# Sequence Changes in an Antibody Fv Against the Cyanobacterial Cas2 Protein

Target, CRISPR-associated endoribonuclease Cas2 from Cyanophyceae (possibly one domain of it): MLLYVVAYDIPCNKRRKKVSDLLEGYGQRVQYSVFECQLTTDQYNELRKRLKKQVKLAEDLPTRWGN

Starting antibody Fv, heavy-chain and light-chain variable domains: VH: QVQLPESGPRLVKPSETLSLTCSVSGEGSSISNHPWTWIRQHPGKGLEWIGNIDDDEDTYYSPSLKTRLTISIDTSKNQFYLRLNSATAADTAVYYCARLNYVLGIIIAPNGLIDVWGQGTTVTVSS VL: DIVMTQSPLSLPVTPGEPASISCRSSQSVQSSNGVIFLDWYLQKPGQSPQLLIYLASRRASGVPDRFSGSGSGTYFTLKISRVEAEDVGVYYCMQSLQLPPTFGQGTKVEIK

Predicted structure:
């Protein structure tokens, strides 16, 4: 297991809440937009893919999240 | 102990294509668990980001290089690649491949943005 | 692009003494939610860069506690409380708030 620090910059309140609710299942909030997560490699891969899915579902966000 | 050896020709003629391979080994055999990046270091100058690729092949390129740049990945070979067309002397640099620790648009930083670097390969663009 | 400017560019040091390097950004690298996307790297002679500090103040795994980072907004500092011979090399700050991520020009630390 390793400690992962997840930091995000999501302006939209609704989308930010979805990301923070997802992260609550993996670790502890340590700042408003920062979580600490103790994860196995498999849990890290799962979390990364789930977070990516949340970002892709937010196609109306500014381009700095992608293309 | 992840290792990221860069390989490819060390001398490239002007107008030709600069091509490099990053081979990922060690800590698990799968390249598909992280996004990856290329970074270069010019002689006597600092570091310059080139571009990123993630495991579903989405790419993000430096605007100054975008028109000449292709980054690709082959998960079956555990490798990712840099191609920079129309090389000039300004492309002479040490080229590093490196591992990223963030999800698209959300930065996951277990050890920062760029946590593992290759050893670097020098590419000279000269006639 | 966010321009990162380091000072000093060259820093001769005596082992056992403190060292301090500053980094200034052309615009804030702190998000509206207070997260600071500012990292520090060390490139030792003949080696590739290695991560020292991320999110302005968090030490990477295996980095000694003599390294500390601080700052906010547009001004950041890396401090080494007691320089050791193994700390020589070129130190870079980098912002990752906006694409493209950009590096400072580097600070060369060497033994006097």
């Amino acid at each position: 297991m390793l400690l992962y620090v997840v930091a995000y910059d999501i302006p939209c309140n609704k989308r930010r809440k979805k990301v923070s609710d997802l992260l609550e299942g993996y670790g502890q909030r340590v700042q408003y937009s920062v979580f600490e997560c103790q994860l196995t490699t498999d849990q890290y891969n799962e979390l990364r893919k789930r977070l990516k899915k949340q970002v892709k579902l937010a196609e109306d966000l500014p381009t700095r999240w992608g293309n | 102990q992840v290792q990221l050896p860069e390989s490819g020709p060390r001398l490239v003629k002007p107008s030709e294509t600069l091509s490099l391979t990053c081979s990922v080994s060690g800590e698990g055999s799968s390249i598909s668990n992280h996004p990856w990046t290329w970074i270069r270091q010019h002689p006597g100058k600092g570091l310059e980001w080139i571009g990123n690729i993630d495991d579903d092949e989405d790419t993000y390129y430096s605007p100054s290089l975008k028109t000449r740049l292709t980054i690709s990945i082959d998960t079956s070979k555990n490798q990712f690649y840099l191609r920079l067309n129309s090389a000039t002397a300004a492309d002479t640099a040490v080229y590093y491949c490196a591992r990223l620790n963030y999800v698209l648009g959300i930065i996951i930083a277990p050890n920062g943005l760029i946590d593992v670097w290759g050893q670097g390969t020098t590419v000279t663009v000269s006639s | 692009d966010i321009v990162m400017t380091q000072s000093p560019l060259s820093l001769p040091v005596t082992p056992g003494e403190p060292a301090s390097i500053s980094c200034r950004s052309s615009q804030s690298v702190q998000s509206s939610n207070g997260v600071i996307f500012l990292d520090w790297y060390l490139q030792k002679p003949g080696q590739s860069p290695q991560l020292l500090i991320y999110l302005a103040s968090r030490r990477a795994s295996g980095v000694p506690d003599r390294f500390s980072g601080s700052g906010s907004g547009t001004y950041f500092t890396l401090k080494i409380s007691r320089v050791e011979a193994e700390d020589v090399g070129v130190y870079y700050c980098m912002q990752s708030l906006q694409l493209p991520p950009t590096f400072g020009q580097g600070t060369k630390v060497e033994i006097k």

Cas2 works with Cas1 when CRISPR systems store fragments of foreign DNA. All structures and effects below are computed, resting on a prediction model's interface score, and no experiment has confirmed them. Residues are numbered sequentially along each chain as shown, not by an antibody numbering scheme.

The site on the target combines three surfaces. A helix presents the basic residues Arg48, Lys52 and Lys56 beside Leu51 and Val55. Next to it, a strand runs through Tyr4, Val5, Val6 and Ala7. Loops contribute Asp9, Tyr32, Ser33, Arg64 and Trp65. In the starting model, the acidic heavy-chain CDR-H2 faces the basic helix, the largely hydrophobic CDR-H3 lies along the strand and against the helix, and the light chain covers the strand's far end and the nearby loops.

Each variant is compared with the parent, the best-scoring design so far. The starting design is the first parent.

## 1. Light-chain serine 31 to leucine and asparagine 33 to arginine

Both changes fall in CDR-L1. In the parent, light-chain Ser31 rests against target Asp9, while light-chain Asn33 packs against target Tyr32 and hydrogen-bonds to target Ser33. The variant scores below the parent, which is retained. The model gives no reliable placement for the pair, so no new contacts can be described. One possible factor is that leucine offers charged Asp9 no polar partner, but the two changes cannot be separated.

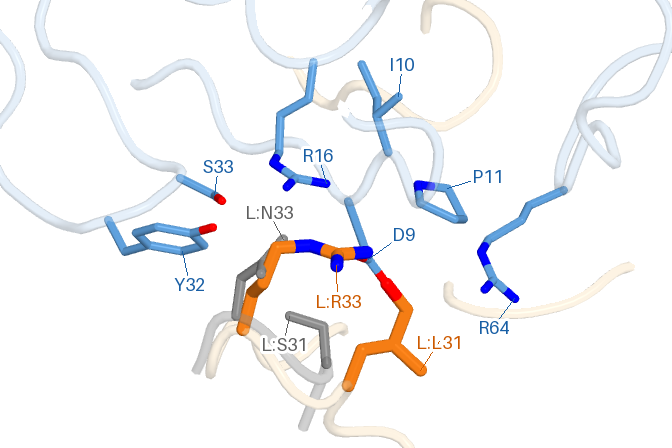
Light-chain asparagine 33 to arginine and serine 31 to leucine near target Asp9, Tyr32, Ser33 and Arg64, with the old side chains in gray, the new ones in orange and the target's residues in blue. Throughout, dashed lines are the polar contacts of just the one model drawn; the text goes by what most predictions agree on, which may be fewer bonds.

## 2. Heavy-chain aspartate 58 to alanine and glycine 105 to leucine

Heavy-chain Asp58, in CDR-H2, forms a salt bridge with target Lys56. Heavy-chain Gly105, in CDR-H3, only grazes target Asp9 and Trp65. With both replaced, the score falls below the parent's, and the parent stands. Again the predicted placement is too uncertain to interpret. Alanine carries no charge to pair with Lys56, which may contribute, although the added bulk at position 105 could matter as well.

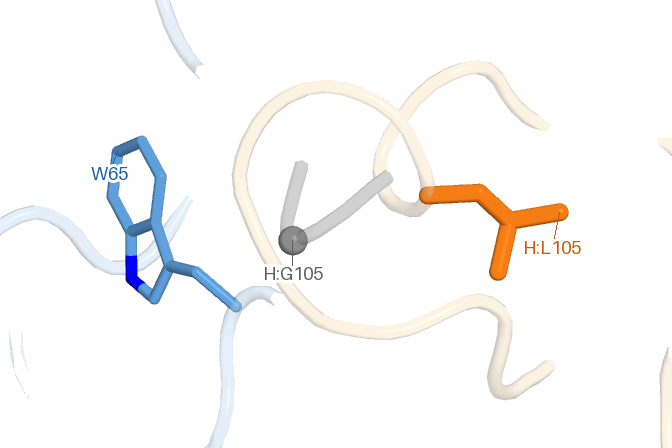
Heavy-chain glycine 105 to leucine, laid onto the earlier design's pose, with target Trp65.

## 3. Heavy-chain asparagine 33 to tryptophan

Heavy-chain Asn33, in CDR-H1, packs against target Asn45, and its backbone hydrogen-bonds to target Arg48. The tryptophan variant scores level with the parent, so the change is not kept. Trp33 retains the backbone bond to Arg48 but packs on target Lys49 instead of Asn45, and heavy-chain Ile108 gains contact with target Tyr4. The large aromatic ring probably exchanges one modest surface contact for another.

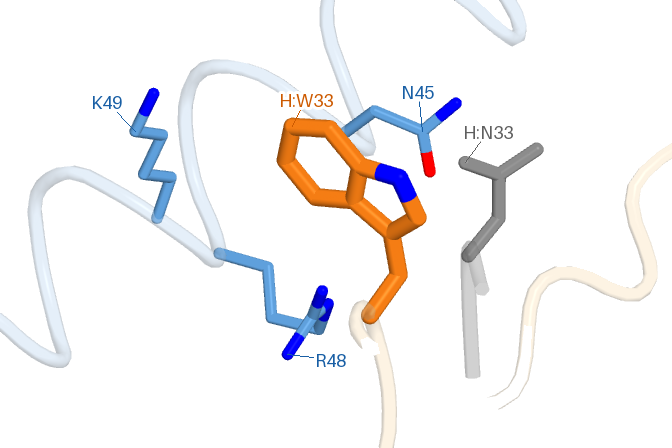
Heavy-chain asparagine 33 to tryptophan beside target Asn45, Arg48 and Lys49.

## 4. Heavy-chain alanine 109 to isoleucine

Heavy-chain Ala109, in CDR-H3, is joined to target Val5 by a backbone-to-backbone hydrogen bond. Changing it to isoleucine leaves the score essentially unmoved, and the parent carries on. The backbone bond persists and the larger side chain now packs on Val5, while heavy-chain Tyr60 loses its contact with target Gly66. The added hydrophobic contact is reasonable chemistry, but its predicted benefit may be offset elsewhere.

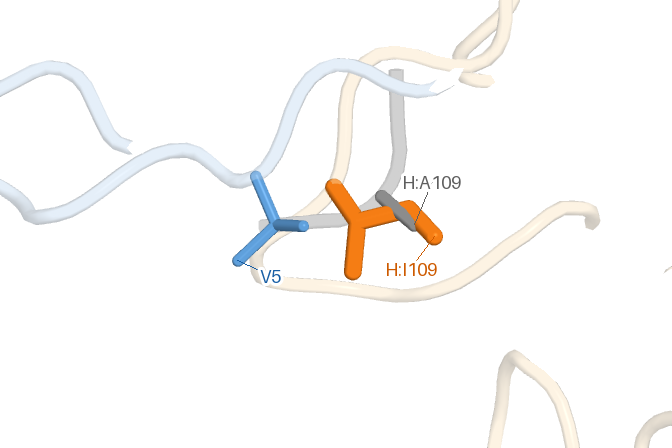
Heavy-chain alanine 109 to isoleucine beside target Val5.

## 5. Heavy-chain asparagine 33 to histidine and valine 103 to isoleucine

Asn33 has the contacts described above, to target Asn45 and Arg48. Heavy-chain Val103, in CDR-H3, packs against target Arg48, Leu51 and Lys52. This variant matches the parent's score and is not carried forward. His33 packs on and hydrogen-bonds to Asn45 but gives up the backbone bond to Arg48; Ile103 keeps Arg48 and Lys52 but not Leu51. Nearby, heavy-chain Asp58 gains a salt bridge with Lys52 as heavy-chain Asp55 loses one. These exchanges roughly balance, which may be why the score holds.

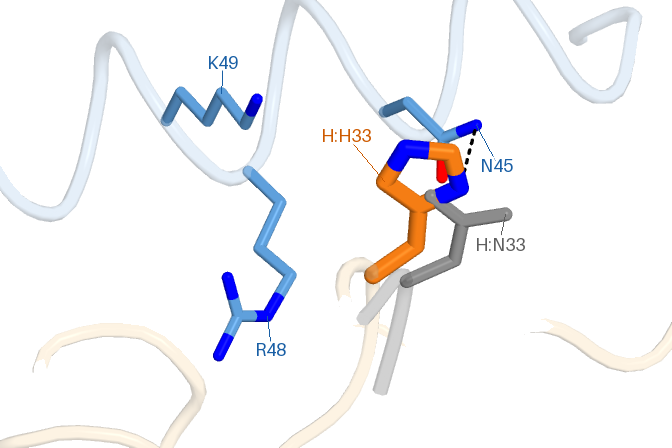
Heavy-chain asparagine 33 to histidine beside target Asn45, Arg48 and Lys49.

## 6. Light-chain phenylalanine 37 to aspartate

Light-chain Phe37, in CDR-L1, packs on target Ala7 and Asp9. Its replacement by aspartate scores about the same as the parent, which remains in place. Asp37 turns to target Arg64, packing on it and forming a salt bridge, while the contacts with Ala7 and Asp9 disappear. Light-chain Ser96 and heavy-chain Leu100 also come to pack on target Trp65. The new charge pair may compensate for the lost aromatic contact.

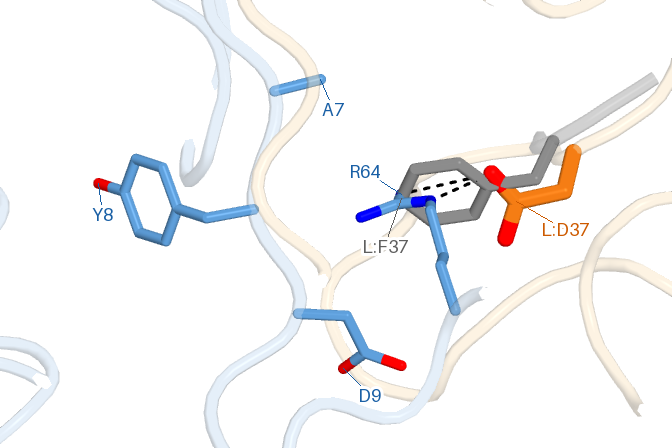
Light-chain phenylalanine 37 to aspartate among target Ala7, Tyr8, Asp9 and Arg64.

## 7. Heavy-chain asparagine 33 to leucine and aspartate 56 to glutamate

Position 33 again starts from its contacts with target Asn45 and Arg48. Heavy-chain Asp56, in CDR-H2, forms salt bridges with target Lys52 and Lys56. Together the changes produce no real difference in score, and neither is adopted. Leu33 keeps the Asn45 contact and the backbone bond, adding target Thr41, while Glu56 pairs with Lys52 alone. Glutamate preserves the negative charge, which may help explain why the variant is tolerated.

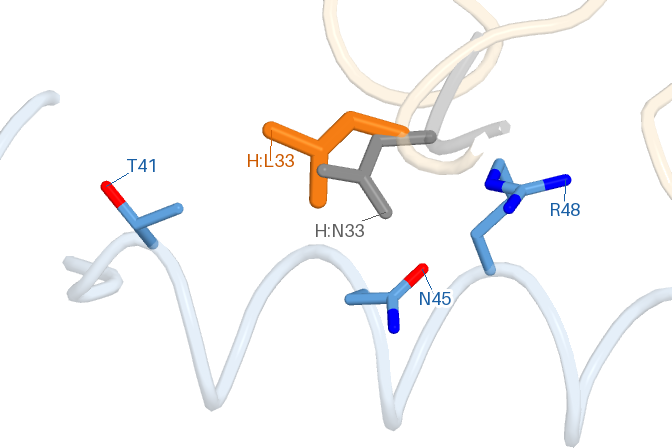
Heavy-chain asparagine 33 to leucine beside target Thr41, Asn45 and Arg48.

## 8. Heavy-chain alanine 109 to proline and light-chain arginine 58 to lysine

Ala109 supplies the backbone bond to target Val5. Light-chain Arg58, in CDR-L2, packs on Val5 and forms a salt bridge with target Glu36. The double variant scores below the parent and is set aside. Its placement is not predicted with confidence, so the fate of these contacts is unknown. Proline's backbone has less capacity for hydrogen bonding than alanine's, a plausible liability here, but the lysine change cannot be excluded as a cause.

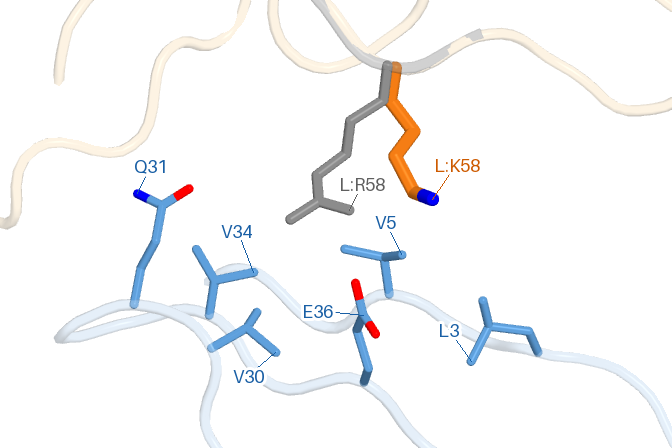
Light-chain arginine 58 to lysine, laid onto the earlier design's pose, near target Val5 and Glu36.

## 9. Heavy-chain proline 35 to serine

Heavy-chain Pro35, in CDR-H1, packs against target Arg48. The serine variant scores far above the parent and becomes the new parent, so Ser35 is carried forward. Ser35 hydrogen-bonds to Arg48. The backbones of its neighbors also gain bonds, heavy-chain Asn33 to target Tyr44 and heavy-chain His34 to Arg48. Heavy-chain Leu104 adds packing on Lys52, while heavy-chain Ile106 loses target Ile10. As this is a single change, the effect belongs to position 35; the likely reason is that serine's polar side chain can hydrogen-bond where proline's cannot.

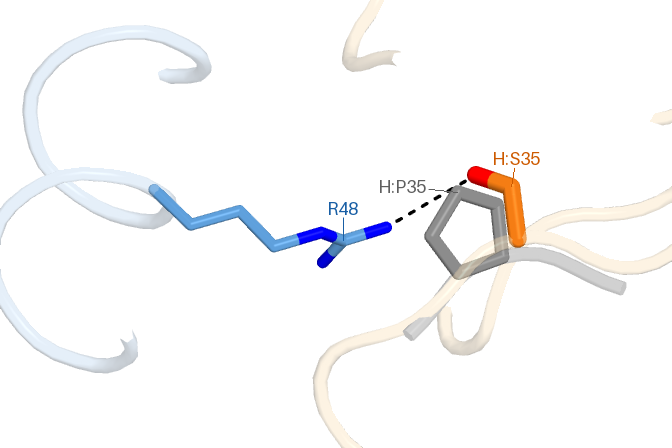
Heavy-chain proline 35 to serine beside target Arg48.

## 10. Heavy-chain tyrosine 102 to aspartate and light-chain leucine 97 to isoleucine

Heavy-chain Tyr102, in CDR-H3, packs on target Trp65. Light-chain Leu97, in CDR-L3, makes only marginal contact with target Asp9 and Arg64. The variant scores above the parent, and both changes are carried forward. Asp102 still packs on Trp65 and now forms a salt bridge with Arg64, whereas Ile97 remains as marginal as its predecessor. Heavy-chain Ile107 gains packing on Arg64, and heavy-chain Leu113 loses Trp65. Pairing an acid with Arg64 is the likelier contribution, though the two changes were not tested apart.

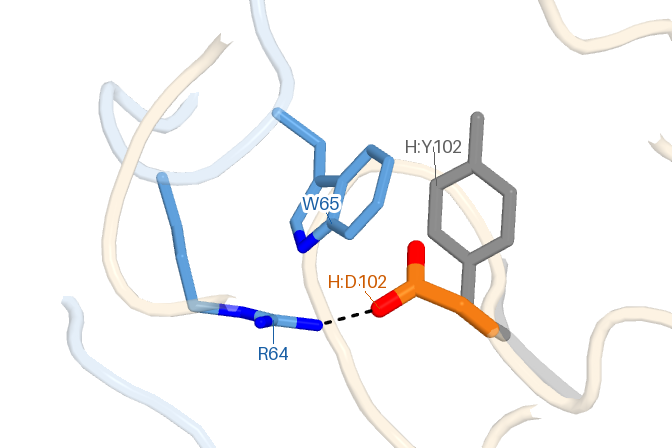
Heavy-chain tyrosine 102 to aspartate beside target Arg64 and Trp65.

## 11. Heavy-chain isoleucine 108 to tryptophan and light-chain serine 31 to arginine

In the current parent, heavy-chain Ile108 of CDR-H3 packs on target Val6, Tyr44 and Leu47, and light-chain Ser31 rests on Asp9. The variant scores far below the parent, which is kept. Trp108 nevertheless touches the same three residues, and Arg31 adds a salt bridge with Asp9. Among the losses are heavy-chain Leu104's contact with Lys52 and heavy-chain Ile107's packing on Ala7. The contacts alone do not account for so large a drop; tryptophan's size may be poorly accommodated.

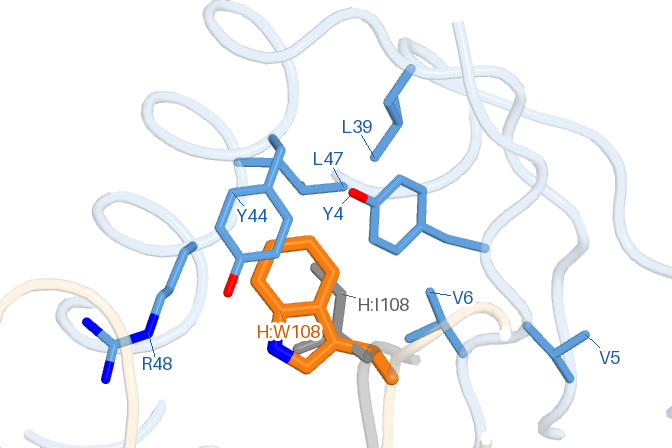
Heavy-chain isoleucine 108 to tryptophan among target Val6, Tyr44 and Leu47.

## 12. Heavy-chain serine 35 to proline and leucine 104 to glycine

Here Ser35, with its hydrogen bond to Arg48, reverts to proline. Heavy-chain Leu104, which packs on target Lys52, Val55 and Lys56, becomes glycine. The score drops below the parent's, and Ser35 and Leu104 both stay. Pro35 merely brushes Arg48, and the backbone bonds from Asn33 to Tyr44 and from His34 to Arg48 vanish. Gly104 makes a backbone hydrogen bond to target Thr63. Loss of serine's polar group is a plausible cause, in keeping with variant 9, but the glycine change is present too.

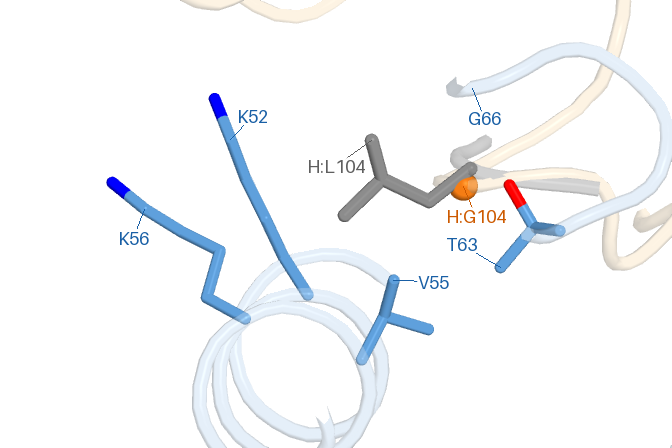
Heavy-chain leucine 104 to glycine near target Lys52, Val55, Lys56 and Thr63.

## 13. Heavy-chain leucine 104 to asparagine and light-chain leucine 99 to phenylalanine

Leu104 packs on Lys52, Val55 and Lys56 as before. Light-chain Leu99, in CDR-L3, shares a backbone-to-backbone hydrogen bond with target Arg64 and packs on Trp65. The variant scores on a par with the parent, and neither change is retained. Asn104 packs on Val55 and its side chain hydrogen-bonds to the backbone of Lys52. Phe99 has only slight contact with Arg64, while heavy-chain Ile106 gains Val55. Asparagine's polar side chain may offset some of the lost hydrophobic contact.

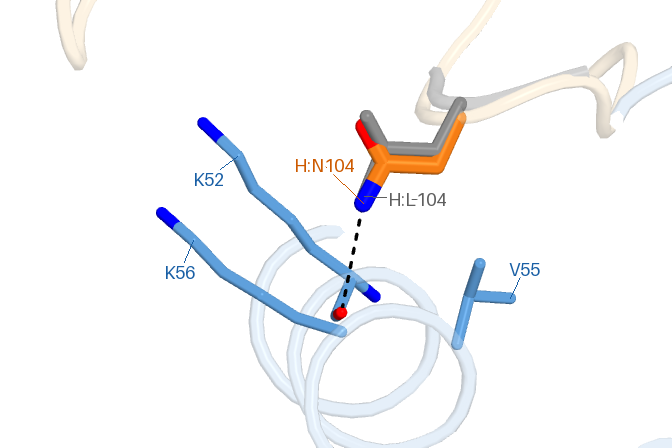
Heavy-chain leucine 104 to asparagine beside target Lys52, Val55 and Lys56.

## 14. Heavy-chain aspartate 56 to leucine and light-chain serine 96 to aspartate

Asp56 now packs on and forms a salt bridge with Lys52. Light-chain Ser96, in CDR-L3, hydrogen-bonds to Arg64 through both side chain and backbone, and to Trp65 through its backbone. The variant scores far below the parent and is rejected. Leu56 has no lasting contact with the target, although Asp96 forms a salt bridge with Arg64. The whole predicted pose shifts, and heavy-chain Asn33 loses both its bond to Tyr44 and its packing on Asn45. Leucine cannot replace the charge pairing with Lys52, a probable but not isolated cause.

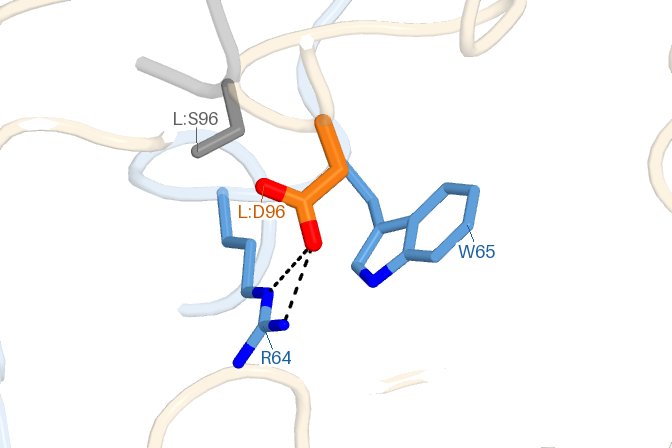
Light-chain serine 96 to aspartate beside target Arg64 and Trp65.

## 15. Heavy-chain histidine 34 to lysine and glycine 105 to tryptophan

Heavy-chain His34, in CDR-H1, packs on Tyr44, and its backbone bonds to Arg48. The backbone of Gly105 bonds to Arg64. With both residues changed, the variant scores far below the parent, which continues unchanged. Lys34 finds no stable partner, and Trp105 packs on target Leu61. The pose moves, Asn33 loses its contacts with Tyr44, Asn45 and Arg48, and Asp102 now pairs with Arg48. A positive lysine is a poor match for the basic helix, which may contribute alongside the bulky tryptophan.

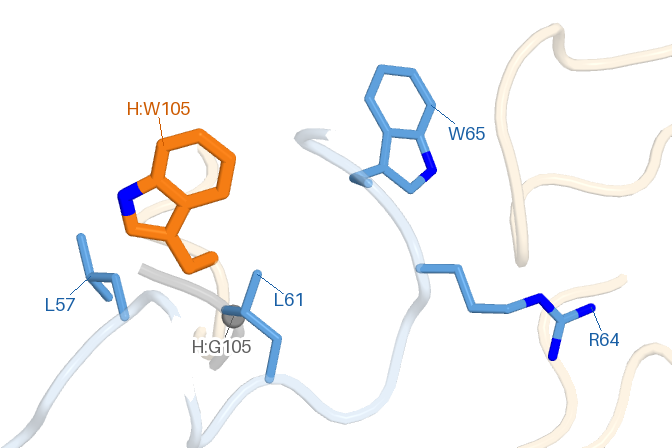
Heavy-chain glycine 105 to tryptophan near target Leu61, Arg64 and Trp65.

## 16. Heavy-chain aspartate 54 to serine and tyrosine 60 to aspartate

Both positions lie in CDR-H2. Heavy-chain Asp54 forms a salt bridge with Lys52, while heavy-chain Tyr60 has only a faint contact with Trp65. The variant scores far below the parent, so Asp54 and Tyr60 remain. Ser54 just reaches Arg48 and Lys52 without a salt bridge, and Asp60 is as peripheral as the tyrosine was. The missing charge at position 54 is the more visible loss, though the pair leaves its share unproven.

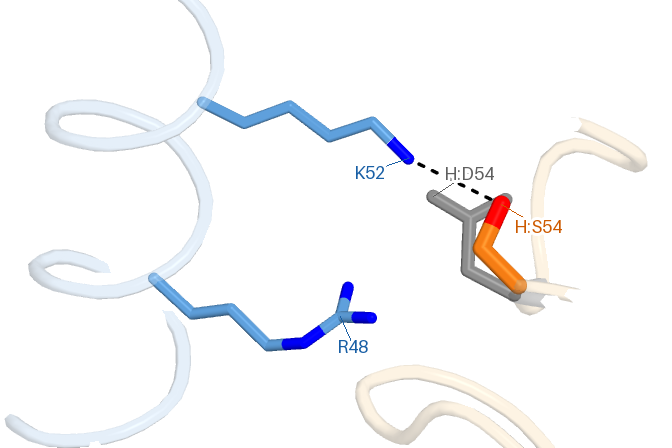
Heavy-chain aspartate 54 to serine beside target Arg48 and Lys52.

## 17. Heavy-chain leucine 104 to glycine and isoleucine 107 to leucine

Leu104 still packs on Lys52, Val55 and Lys56. Heavy-chain Ile107 shares a backbone-to-backbone hydrogen bond with Ala7 and packs on Ala7 and Arg64. This variant scores above the parent, and both changes are carried forward. Gly104 barely meets Val55 and Thr63; Leu107 keeps the backbone bond and the Ala7 packing but not Arg64. Ile106 gains Val55 and Phe37 regains Ala7, while Asp55 loses its salt bridge with Lys52. The contacts do not clearly explain the gain, though Ile106 may cover part of the hydrophobic surface that Leu104 leaves.

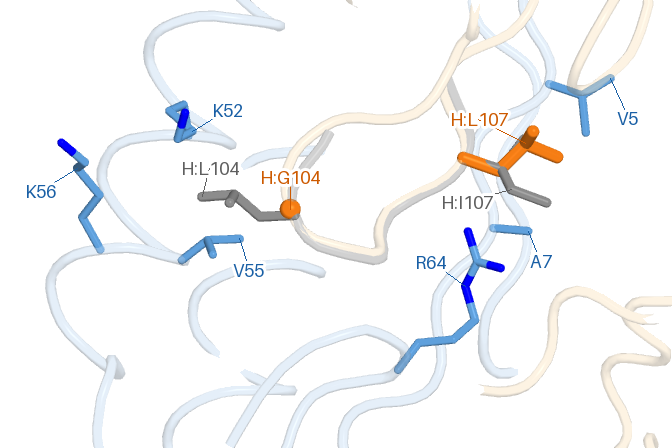
Heavy-chain isoleucine 107 to leucine and leucine 104 to glycine near target Ala7, Lys52, Val55 and Arg64.

## The best design and what the target wants

Variant 17 is the best-scoring design overall, far above the start. It carries heavy-chain Ser35, Asp102, Gly104 and Leu107, and light-chain Ile97.

Final antibody Fv, heavy-chain and light-chain variable domains: VH: QVQLPESGPRLVKPSETLSLTCSVSGEGSSISNHSWTWIRQHPGKGLEWIGNIDDDEDTYYSPSLKTRLTISIDTSKNQFYLRLNSATAADTAVYYCARLNDVGGILIAPNGLIDVWGQGTTVTVSS VL: DIVMTQSPLSLPVTPGEPASISCRSSQSVQSSNGVIFLDWYLQKPGQSPQLLIYLASRRASGVPDRFSGSGSGTYFTLKISRVEAEDVGVYYCMQSIQLPPTFGQGTKVEIK

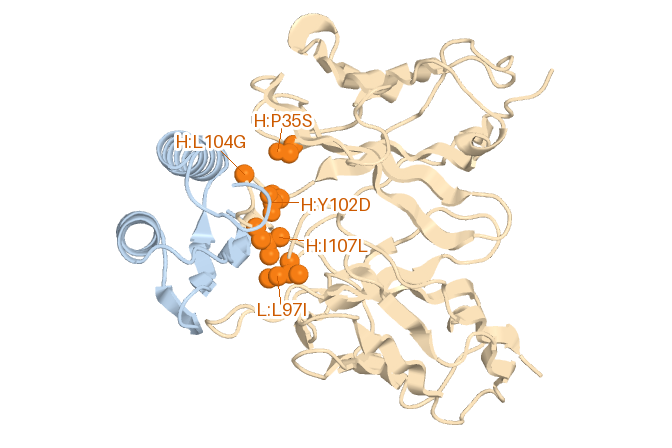
The whole final complex, with the target in pale blue, the binder in pale orange and the side chains that differ from the start as orange spheres.

This target presents a basic helix beside a hydrophobic strand, and the predictions favor a binder that answers each in kind. Against Arg48, Lys52 and Lys56, they favor the acidic CDR-H2, with aspartates at heavy-chain positions 54, 55, 56 and 58. Variants that removed a charge at 54, 56 or 58 all scored lower, but always with a second change present. Glutamate at 56 was tolerated alongside leucine at 33.

The clearest single lesson is at heavy-chain position 35, where a small polar serine facing Arg48 is strongly preferred to proline. Next to it, position 33 is permissive: tryptophan, histidine and leucine all scored level in the starting background, the last two with partner changes. Lysine at position 34 is best avoided, with the caveat that it was tried only beside tryptophan 105.

In CDR-H3, the predictions favor hydrophobic side chains at 106, 107 and 108 against the strand and the helix's nonpolar face, and backbone pairing at 107 and 109. Isoleucine at 109 was neutral, while proline there and tryptophan at 108 appeared only in lower-scoring pairs. An acid at 102 suits Arg64. Position 105 is best left as glycine, since both larger replacements came in poor variants. Position 104 needs no large hydrophobic residue: glycine appears in the best design, though its own contribution is unresolved.

On the light chain, the modelled interface relies on Tyr54, Leu55 and Arg58 along the strand, with Arg58 pairing with Glu36. Ser96 and Leu99 meet Arg64 and Trp65. Position 37 accepts either an aromatic residue or an acid. Changes at 31, 58 and 96 occurred only in lower-scoring pairs, so caution is sensible there, but none has been shown to be harmful alone.